Changes to an antibody Fv against a bacterial ParB/Sulfiredoxin domain-containing protein

Target sequence: MPVIDLAWHLDLPFWANGGKPFKVRPSAVAADRSRYPAQWERTMAADLRFALHARTRSTGQVVILDGIHRLLKASILGWPTVNVRLLTEADLDDIAIAAPR

Starting Fv, heavy and light chains: VH: QVQLQETGGGLVQPGGSMKISCVTSGFSFNLFNTSWVRQSPGKGLEWVAEIKTKSNDYTTYYAPSVKGRFTVSRDDSQNMVYLQMNNLRAEDTGIYYCAQNLQFRPFMEYWGQGTTVTVSS VL: DIVLTQTPLTLPVSPGQRATISCRASQSLLHGGLNDLNWYQQKPGQPPKLLVHAGSLLASGVPARFSGSGSGTDFTLTIHPVEPEDFATYYCQQYSKGLYTFGGGTKLEIK

Here is the predicted structure of the unmutated complex.
Amino acid sequence: MPVIDLAWHLDLPFWANGGKPFKVRPSAVAADRSRYPAQWERTMAADLRFALHARTRSTGQVVILDGIHRLLKASILGWPTVNVRLLTEADLDDIAIAAPR
Amino acid sequence: QVQLQETGGGLVQPGGSMKISCVTSGFSFNLFNTSWVRQSPGKGLEWVAEIKTKSNDYTTYYAPSVKGRFTVSRDDSQNMVYLQMNNLRAEDTGIYYCAQNLQFRPFMEYWGQGTTVTVSS
Amino acid sequence: DIVLTQTPLTLPVSPGQRATISCRASQSLLHGGLNDLNWYQQKPGQPPKLLVHAGSLLASGVPARFSGSGSGTDFTLTIHPVEPEDFATYYCQQYSKGLYTFGGGTKLEIK
Repeated sequence: MPVIDLAWHLDLPFWANGGKPFKVRPSAVAADRSRYPAQWERTMAADLRFALHARTRSTGQVVILDGIHRLLKASILGWPTVNVRLLTEADLDDIAIAAPR
Repeated sequence: QVQLQETGGGLVQPGGSMKISCVTSGFSFNLFNTSWVRQSPGKGLEWVAEIKTKSNDYTTYYAPSVKGRFTVSRDDSQNMVYLQMNNLRAEDTGIYYCAQNLQFRPFMEYWGQGTTVTVSS
Repeated sequence: DIVLTQTPLTLPVSPGQRATISCRASQSLLHGGLNDLNWYQQKPGQPPKLLVHAGSLLASGVPARFSGSGSGTDFTLTIHPVEPEDFATYYCQQYSKGLYTFGGGTKLEIK
């Protein structure tokens, strides 16, 4: 799936700052690596062999449920696409997913 | 397919002003930084200015050679970036490219074909 | 301000041979484990085209005969084997603290 079609996720404040959740955008970590060293290290350690997990909204929009560090790493490395696994309703029923905003 | 097109180049007298534009299509414009890069005939590339995305407060950066004379701006509703060039000098003559990078990739993936600006009396 | 020095200015080479182009930065470009140095190809009458980013990562669609190497202040673009379509000018570029700088360029000439 094209990284450019998923990149809007990287501009959402998914990550914590100073123990407070939902404060830091992944794009801000990439823009200032020294300011966010823990998130940068997690990003560079992400394993791109594993597909991102996503679901499709009724509008057809793909929403990432898991793999934001993998998405950021793939983008920084200039990958044109990433592997995405679309979770079925059965998959979602097997997993209690609390997606951060 | 990402496509960029520069317009507005032409002939201008020293000390004059000119505004050039870059229009884009084929992607989410709001996620891209846009730079202007110029090239004199038979010479190298010189980065001129950059404007960041809305999420980075539309922050602008300028090369020392143009700072105070040039202003970069953007209109996200029209997928447009502008370069206002004031107090133009002969050394500002060249081909002006717009180039874009995804906001956290410090490399210019997409380039227009350029528009020529000639500063001559 | 970071200065990029490219050598040589002009590089005559025959098709099938190896071309080696150098870019030296006045300060280290290694930030957080990545080198913020890029290589572009420009053919006459065309805009620049990205070849390499992060010092060594090939851009999508770039042939494997192109490779980037080096770290910190000393970087190399290698073309092996040189093909006739590789006749062009090559630029390195750095990014630091909101500013981009290009090297002076190296013109690859077919001998």

The site was mostly helical. In the starting model, the heavy chain covered target Ile4, Ala7, Trp8, Asp11 and Arg25, and its CDR-H3 loop reached Leu10, Ala30, Leu72 and Ser75. The light chain met target Arg33, Trp40, Met44 and Leu77. Numbering is sequential along each chain, not by an antibody scheme. All structures and binding changes here were computed, not measured.

1. Heavy F104L and R105K came together. Phe104 had rested against target Leu10, Ser27, Ala30, Leu72 and Ser75, while Arg105 hydrogen-bonded to target Ser75 and the Trp79 backbone. The variant was predicted to be far less able to bind than the start. It could not be placed reliably on the target, so neither change could be singled out.

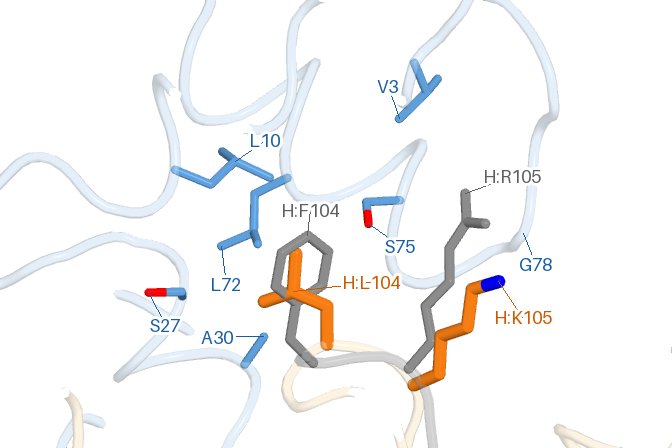
Heavy F104L and R105K near target Leu10, Leu72 and Ser75, with old side chains gray, new ones orange and target residues blue. Each close-up shows one of several predicted models, with close polar atoms joined by dashes; some don't hold up in repeat predictions, and the text doesn't count them.

2. Light D36W replaced an aspartate that formed a salt bridge with target Arg33. The computed reading was a probable loss in affinity. Trp36 leaned on target Trp40, but the bridge disappeared, as did light His31's backbone hydrogen bond to Arg33. Aromatic packing apparently did not repay those polar contacts.

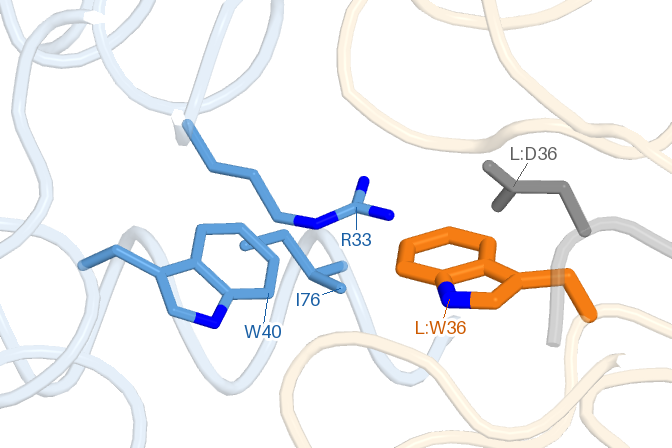
Light D36W with target Arg33 and Trp40.

3. Heavy P106R replaced a proline that only grazed target Arg33. The modeled complex suggested tighter binding, and the variant became the running best. Arg106 hydrogen-bonded to the target Ala31 backbone and lay against Arg33. These contacts seemed to outweigh having two positive charges close together.

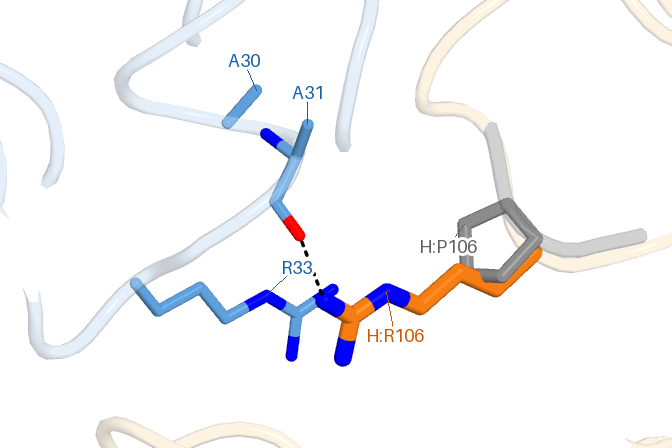
Heavy P106R with target Ala30, Ala31 and Arg33.

4. Heavy F107Y was paired with light L57I. Phe107 had brushed target Ile76 and Gly78, and Leu57 had packed against target Leu77. The prediction classed the pair as affinity-neutral, and it was not kept. Tyr107 stayed peripheral and Ile57 still met Leu77, as might be expected of conservative swaps.

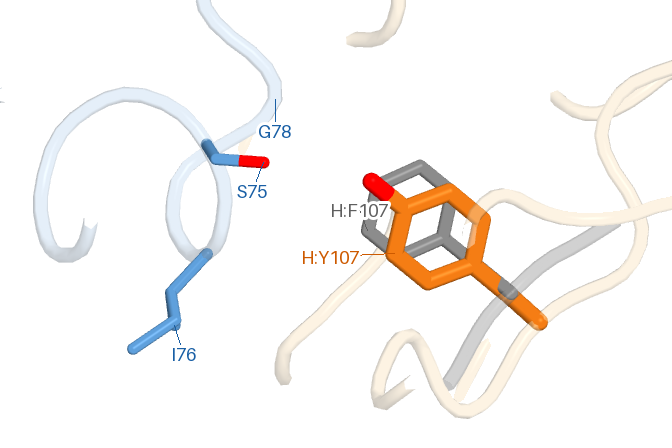
Heavy F107Y with target Ser75, Ile76 and Gly78.

5. This variant combined heavy S28N, L102F and Q103P with light G32D. Ser28 had skimmed target Ile4, and Leu102 had touched Ala7. Gln103 had hydrogen-bonded to target Asp11, and the Gly32 backbone to Trp40. Predicted affinity came out far behind the running best. No dependable model of the complex emerged, leaving the cause unresolved.

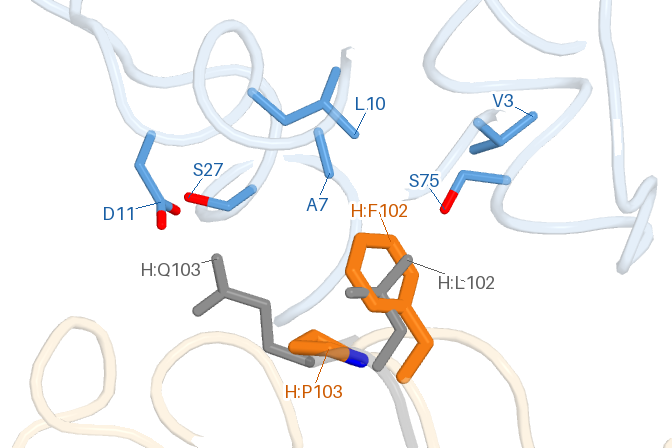
Heavy L102F and Q103P with target Ala7, Leu10 and Asp11.

6. Light D36N swapped the acid paired with target Arg33 for a neutral amide of similar size. The variant was predicted to bind less well. Asn36 made no lasting contact, and light Leu34 also left Arg33. Together with D36W, this suggested that the negative charge mattered here.

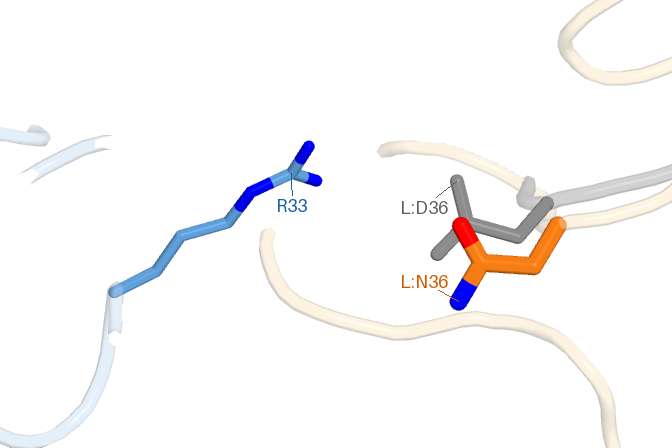
Light D36N with target Arg33.

7. Heavy L102G removed the side chain resting on target Ala7. The computed reading was a large drop in affinity. Gly102 held no steady contact, and heavy Phe32, Gln103 and Arg105 lost links to target Ile4, Asp11 and Trp79, respectively. A bulky residue here probably steadied the loop as well as covering the target.

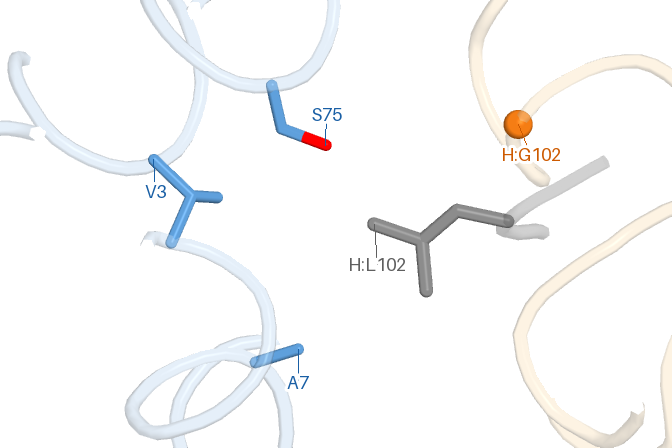
Heavy L102G with target Val3, Ala7 and Ser75.

8. Heavy Q103D and R106Q changed the residues hydrogen-bonded to target Asp11 and the Ala31 backbone. The model suggested looser binding than the running best. Asp103 gained a salt bridge to target Arg25 but sat near the like-charged Asp11, while Gln106 bonded to the target Ala30 backbone and left Arg33. Either repulsion or the loss of Arg106 could have been responsible.

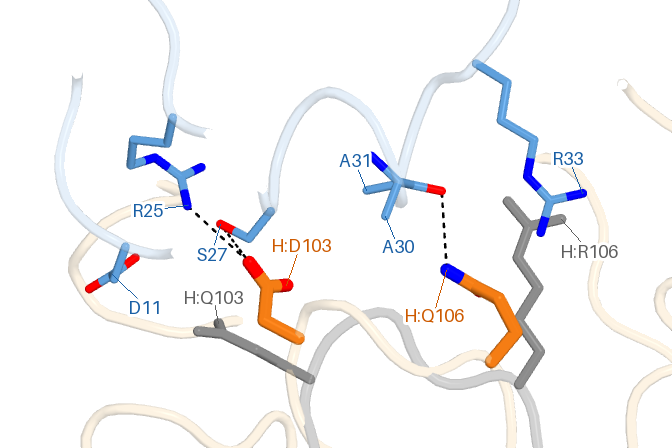
Heavy Q103D and R106Q with target Asp11, Arg25, Ala30 and Arg33.

9. Heavy N30S and R106P came with light G32Y and D36E. Asn30 had no stable contact, Arg106 had met target Ala31 and Arg33, Gly32 had bonded to Trp40, and Asp36 had paired with Arg33. The set was predicted to be strongly affinity-reducing. Glu36 kept the salt bridge and Tyr32 added packing on target Arg33, Ser34 and Trp40, but Pro106 lost contact and light Leu34 left target Arg33 and Met44. Undoing P106R probably contributed.

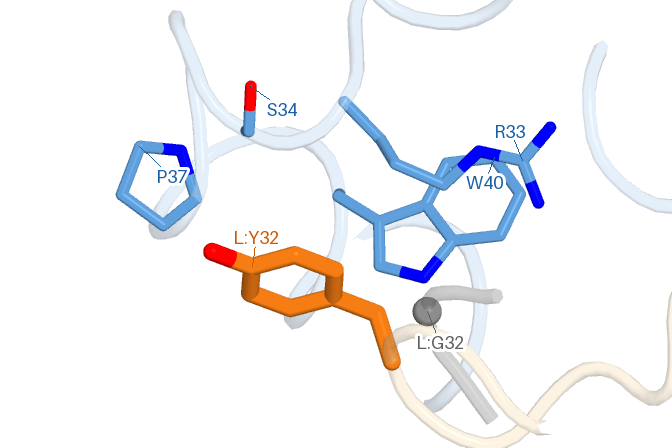
Light G32Y with target Arg33, Ser34 and Trp40.

10. Heavy L102F, alone this time, enlarged the residue on target Ala7. Computed affinity came out about even, and the running best stood. Phe102 reached both target Ile4 and Ala7, while heavy Leu31 lost Ala7, so the gain and loss may have canceled.

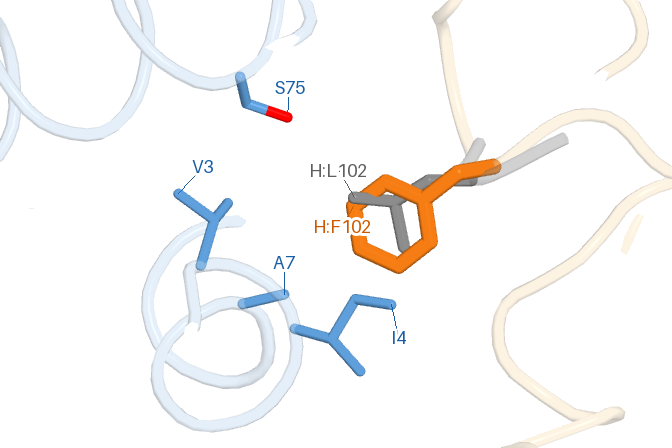
Heavy L102F with target Val3, Ile4 and Ala7.

11. Heavy Q103R, R106P and M108F were combined with light H31Q. Gln103 had bonded to target Asp11, Arg106 to Ala31, and the His31 backbone to Arg33; Met108 had no steady partner. The variant was predicted to be much less able to bind. Arg103 formed a salt bridge with Asp11 and Gln31 kept the backbone bond, but Pro106 and Phe108 made no stable contact. Packing on target Ala7 and Leu72 also fell away, and these losses plausibly outweighed the new bridge.

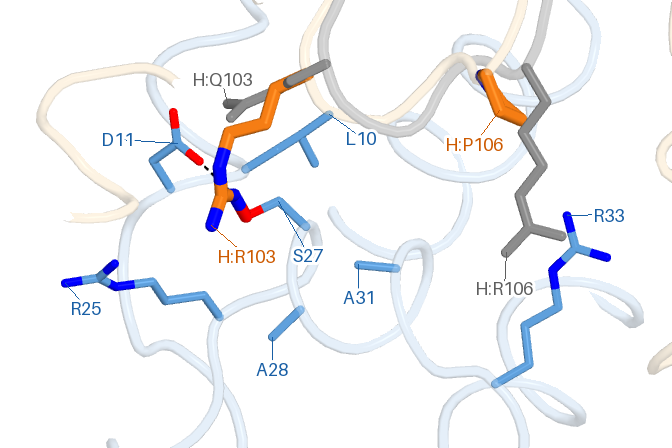
Heavy Q103R and R106P with target Asp11, Ala31 and Arg33.

12. Heavy S28P was paired with light H31D. Ser28 had lain at the edge of target Ile4, and the His31 backbone had bonded to target Arg33. The computed reading was a probable gain in affinity, and both changes were carried forward. Pro28 packed against Ile4, and Asp31 kept the backbone bond. Better cover of Ile4 or an added acid near Arg33 may have helped, but the contacts did not fully explain the gain: Arg33 lost its bridge to light Asp36 and its packing with heavy Arg106 and light Leu34.

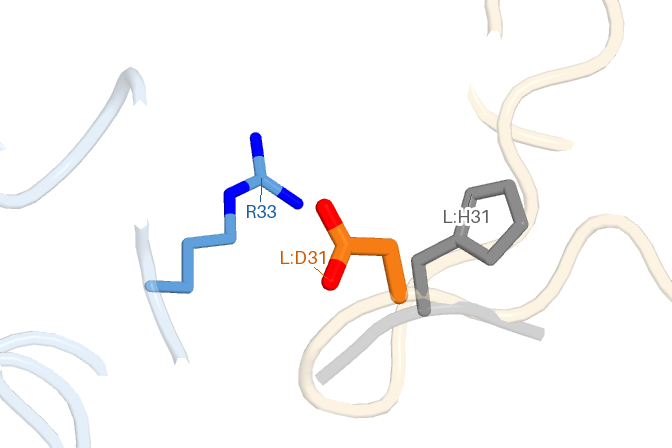
Light H31D with target Arg33.

13. Heavy L31Y, L102F, Q103K and F104P came together. Leu31 had touched target Ala7 and Trp8, Leu102 Ala7, and Gln103 Asp11 and Ser27. Phe104 had spanned the patch around target Leu10, Leu72 and Ser75. The modeled complex suggested tighter binding, making this the running best. Tyr31 extended to Asp11, Phe102 covered target Val3, Ile4 and Ala7, and Lys103 formed a salt bridge with Asp11. Pro104 kept only Leu72 and Ser75, and two hydrogen bonds to target Arg25 were lost, though the light Asp36 bridge returned. Fuller cover of the N-terminal helix and charge pairing were plausible reasons, but no single change could be credited.

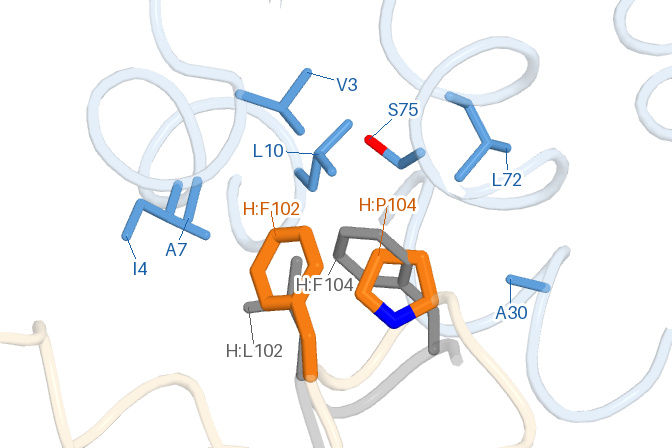
Heavy F104P and L102F with target Val3, Ile4, Ala7, Leu72 and Ser75.

14. Heavy F102L came with light L57F. Phe102 had covered target Val3, Ile4 and Ala7, and Leu57 had rested on Leu77. The prediction classed the pair as affinity-reducing. Phe57 still met Leu77, but Leu102 missed Val3, and heavy Tyr31 lost target Ala7 and Asp11. Thinner packing on that helix may have mattered, though L57F could also have contributed.

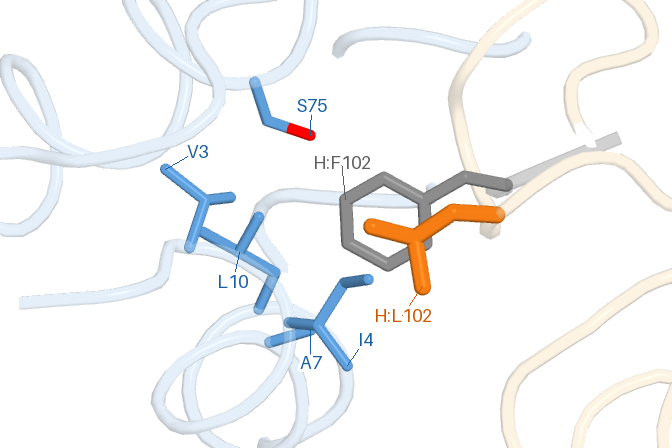
Heavy F102L with target Val3, Ile4 and Ala7.

15. Heavy F102Y and light D31Y changed the ring on target Val3, Ile4 and Ala7 and the residue whose backbone bonded to target Arg33. Predicted affinity came out behind the running best. Tyr102 lost Val3, Tyr31 kept the backbone bond, and light Ser60 left target Pro80. A hydroxyl on a nonpolar patch or the missing acid could have explained the decline.

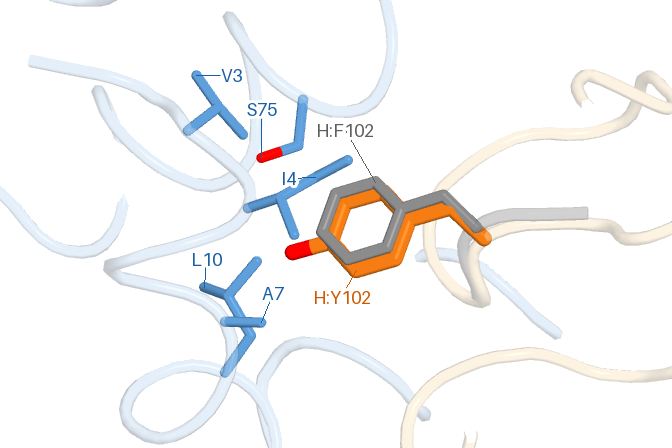
Heavy F102Y with target Val3, Ile4 and Ala7.

16. Heavy S55I, R105S and Y110H were combined with light L34K. Ser55 had hydrogen-bonded to target Asp11 and Arg25, and Arg105 to the Ser75 and Trp79 backbones. Tyr110 had grazed target Ile4, and Leu34 had lain against Trp40 and Met44. The variant was predicted to bind far less well, and its position on the target was uncertain. Removing hydrogen-bonding groups and putting a charge on a nonpolar patch were both possible causes.

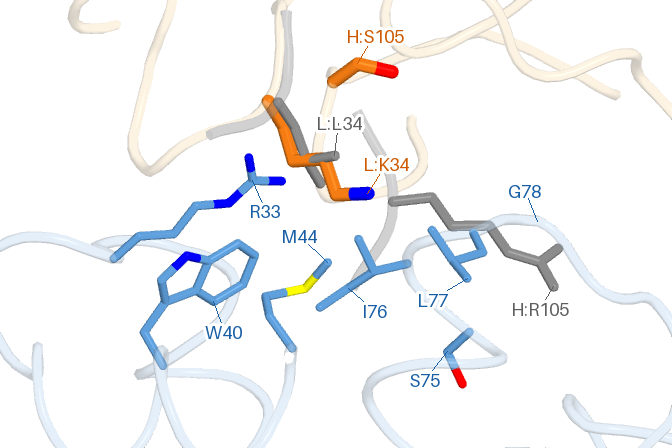
Heavy R105S and light L34K, overlaid on the running best's pose, with target Trp40, Met44, Ser75 and Gly78.

17. Light L34Q and H53V changed the leucine on target Trp40 and Met44 and a framework histidine that touched target Leu77 and bonded to its backbone. The computed reading was a large loss in affinity. Gln34 kept both contacts, but Val53 lost the bond and scarcely reached Leu77, and heavy-chain contacts with target Leu72 and Ala31 disappeared. The lost bond and a polar amide on a greasy surface may each have played a part.

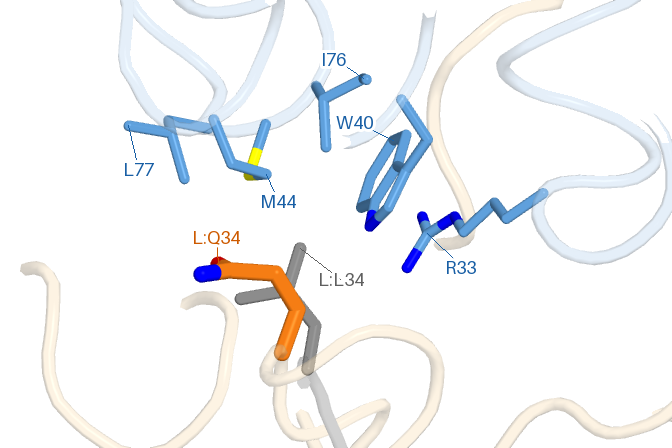
Light L34Q with target Arg33, Trp40 and Met44.

The overall best was variant 13, carrying heavy S28P, L31Y, L102F, Q103K, F104P and P106R with light H31D. It was predicted to bind far better than the start, with a confidently modeled interface.

Final Fv: VH: QVQLQETGGGLVQPGGSMKISCVTSGFPFNYFNTSWVRQSPGKGLEWVAEIKTKSNDYTTYYAPSVKGRFTVSRDDSQNMVYLQMNNLRAEDTGIYYCAQNFKPRRFMEYWGQGTTVTVSS VL: DIVLTQTPLTLPVSPGQRATISCRASQSLLDGGLNDLNWYQQKPGQPPKLLVHAGSLLASGVPARFSGSGSGTDFTLTIHPVEPEDFATYYCQQYSKGLYTFGGGTKLEIK

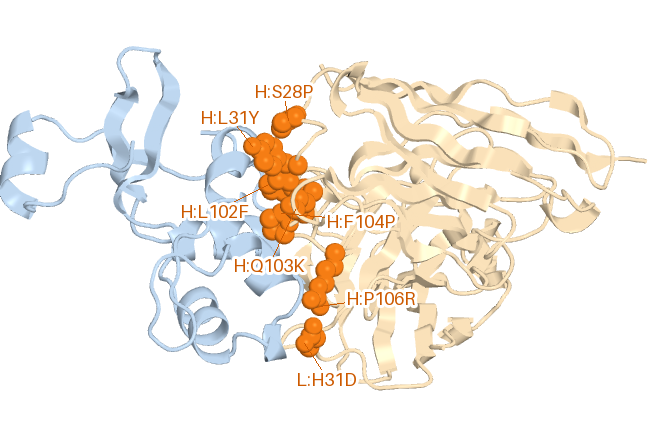
The whole final complex, with the target pale blue, the binder pale orange and side chains that differ from the start as orange spheres.

The predictions favored broad, largely nonpolar cover of target Val3, Ile4, Ala7 and Trp8, supplied by heavy Pro28, Tyr31, Phe32 and Phe102. Position 102 needed bulk, though phenylalanine alone was no better than leucine. Target Asp11 was met by heavy Ser55 and Lys103, and proline sufficed at heavy 104 in that combination. Around target Ala31 and Arg33, single changes supported arginine at heavy 106 and aspartate at light 36.

The predictions also favored keeping heavy Arg105 on the target Ser75 and Trp79 backbones, light Gly32 and Leu34 at target Trp40, and light His53 on target Leu77, although these were changed only in combinations. The clearest things to avoid were glycine at heavy 102, a return to proline at heavy 106 and an uncharged residue at light 36.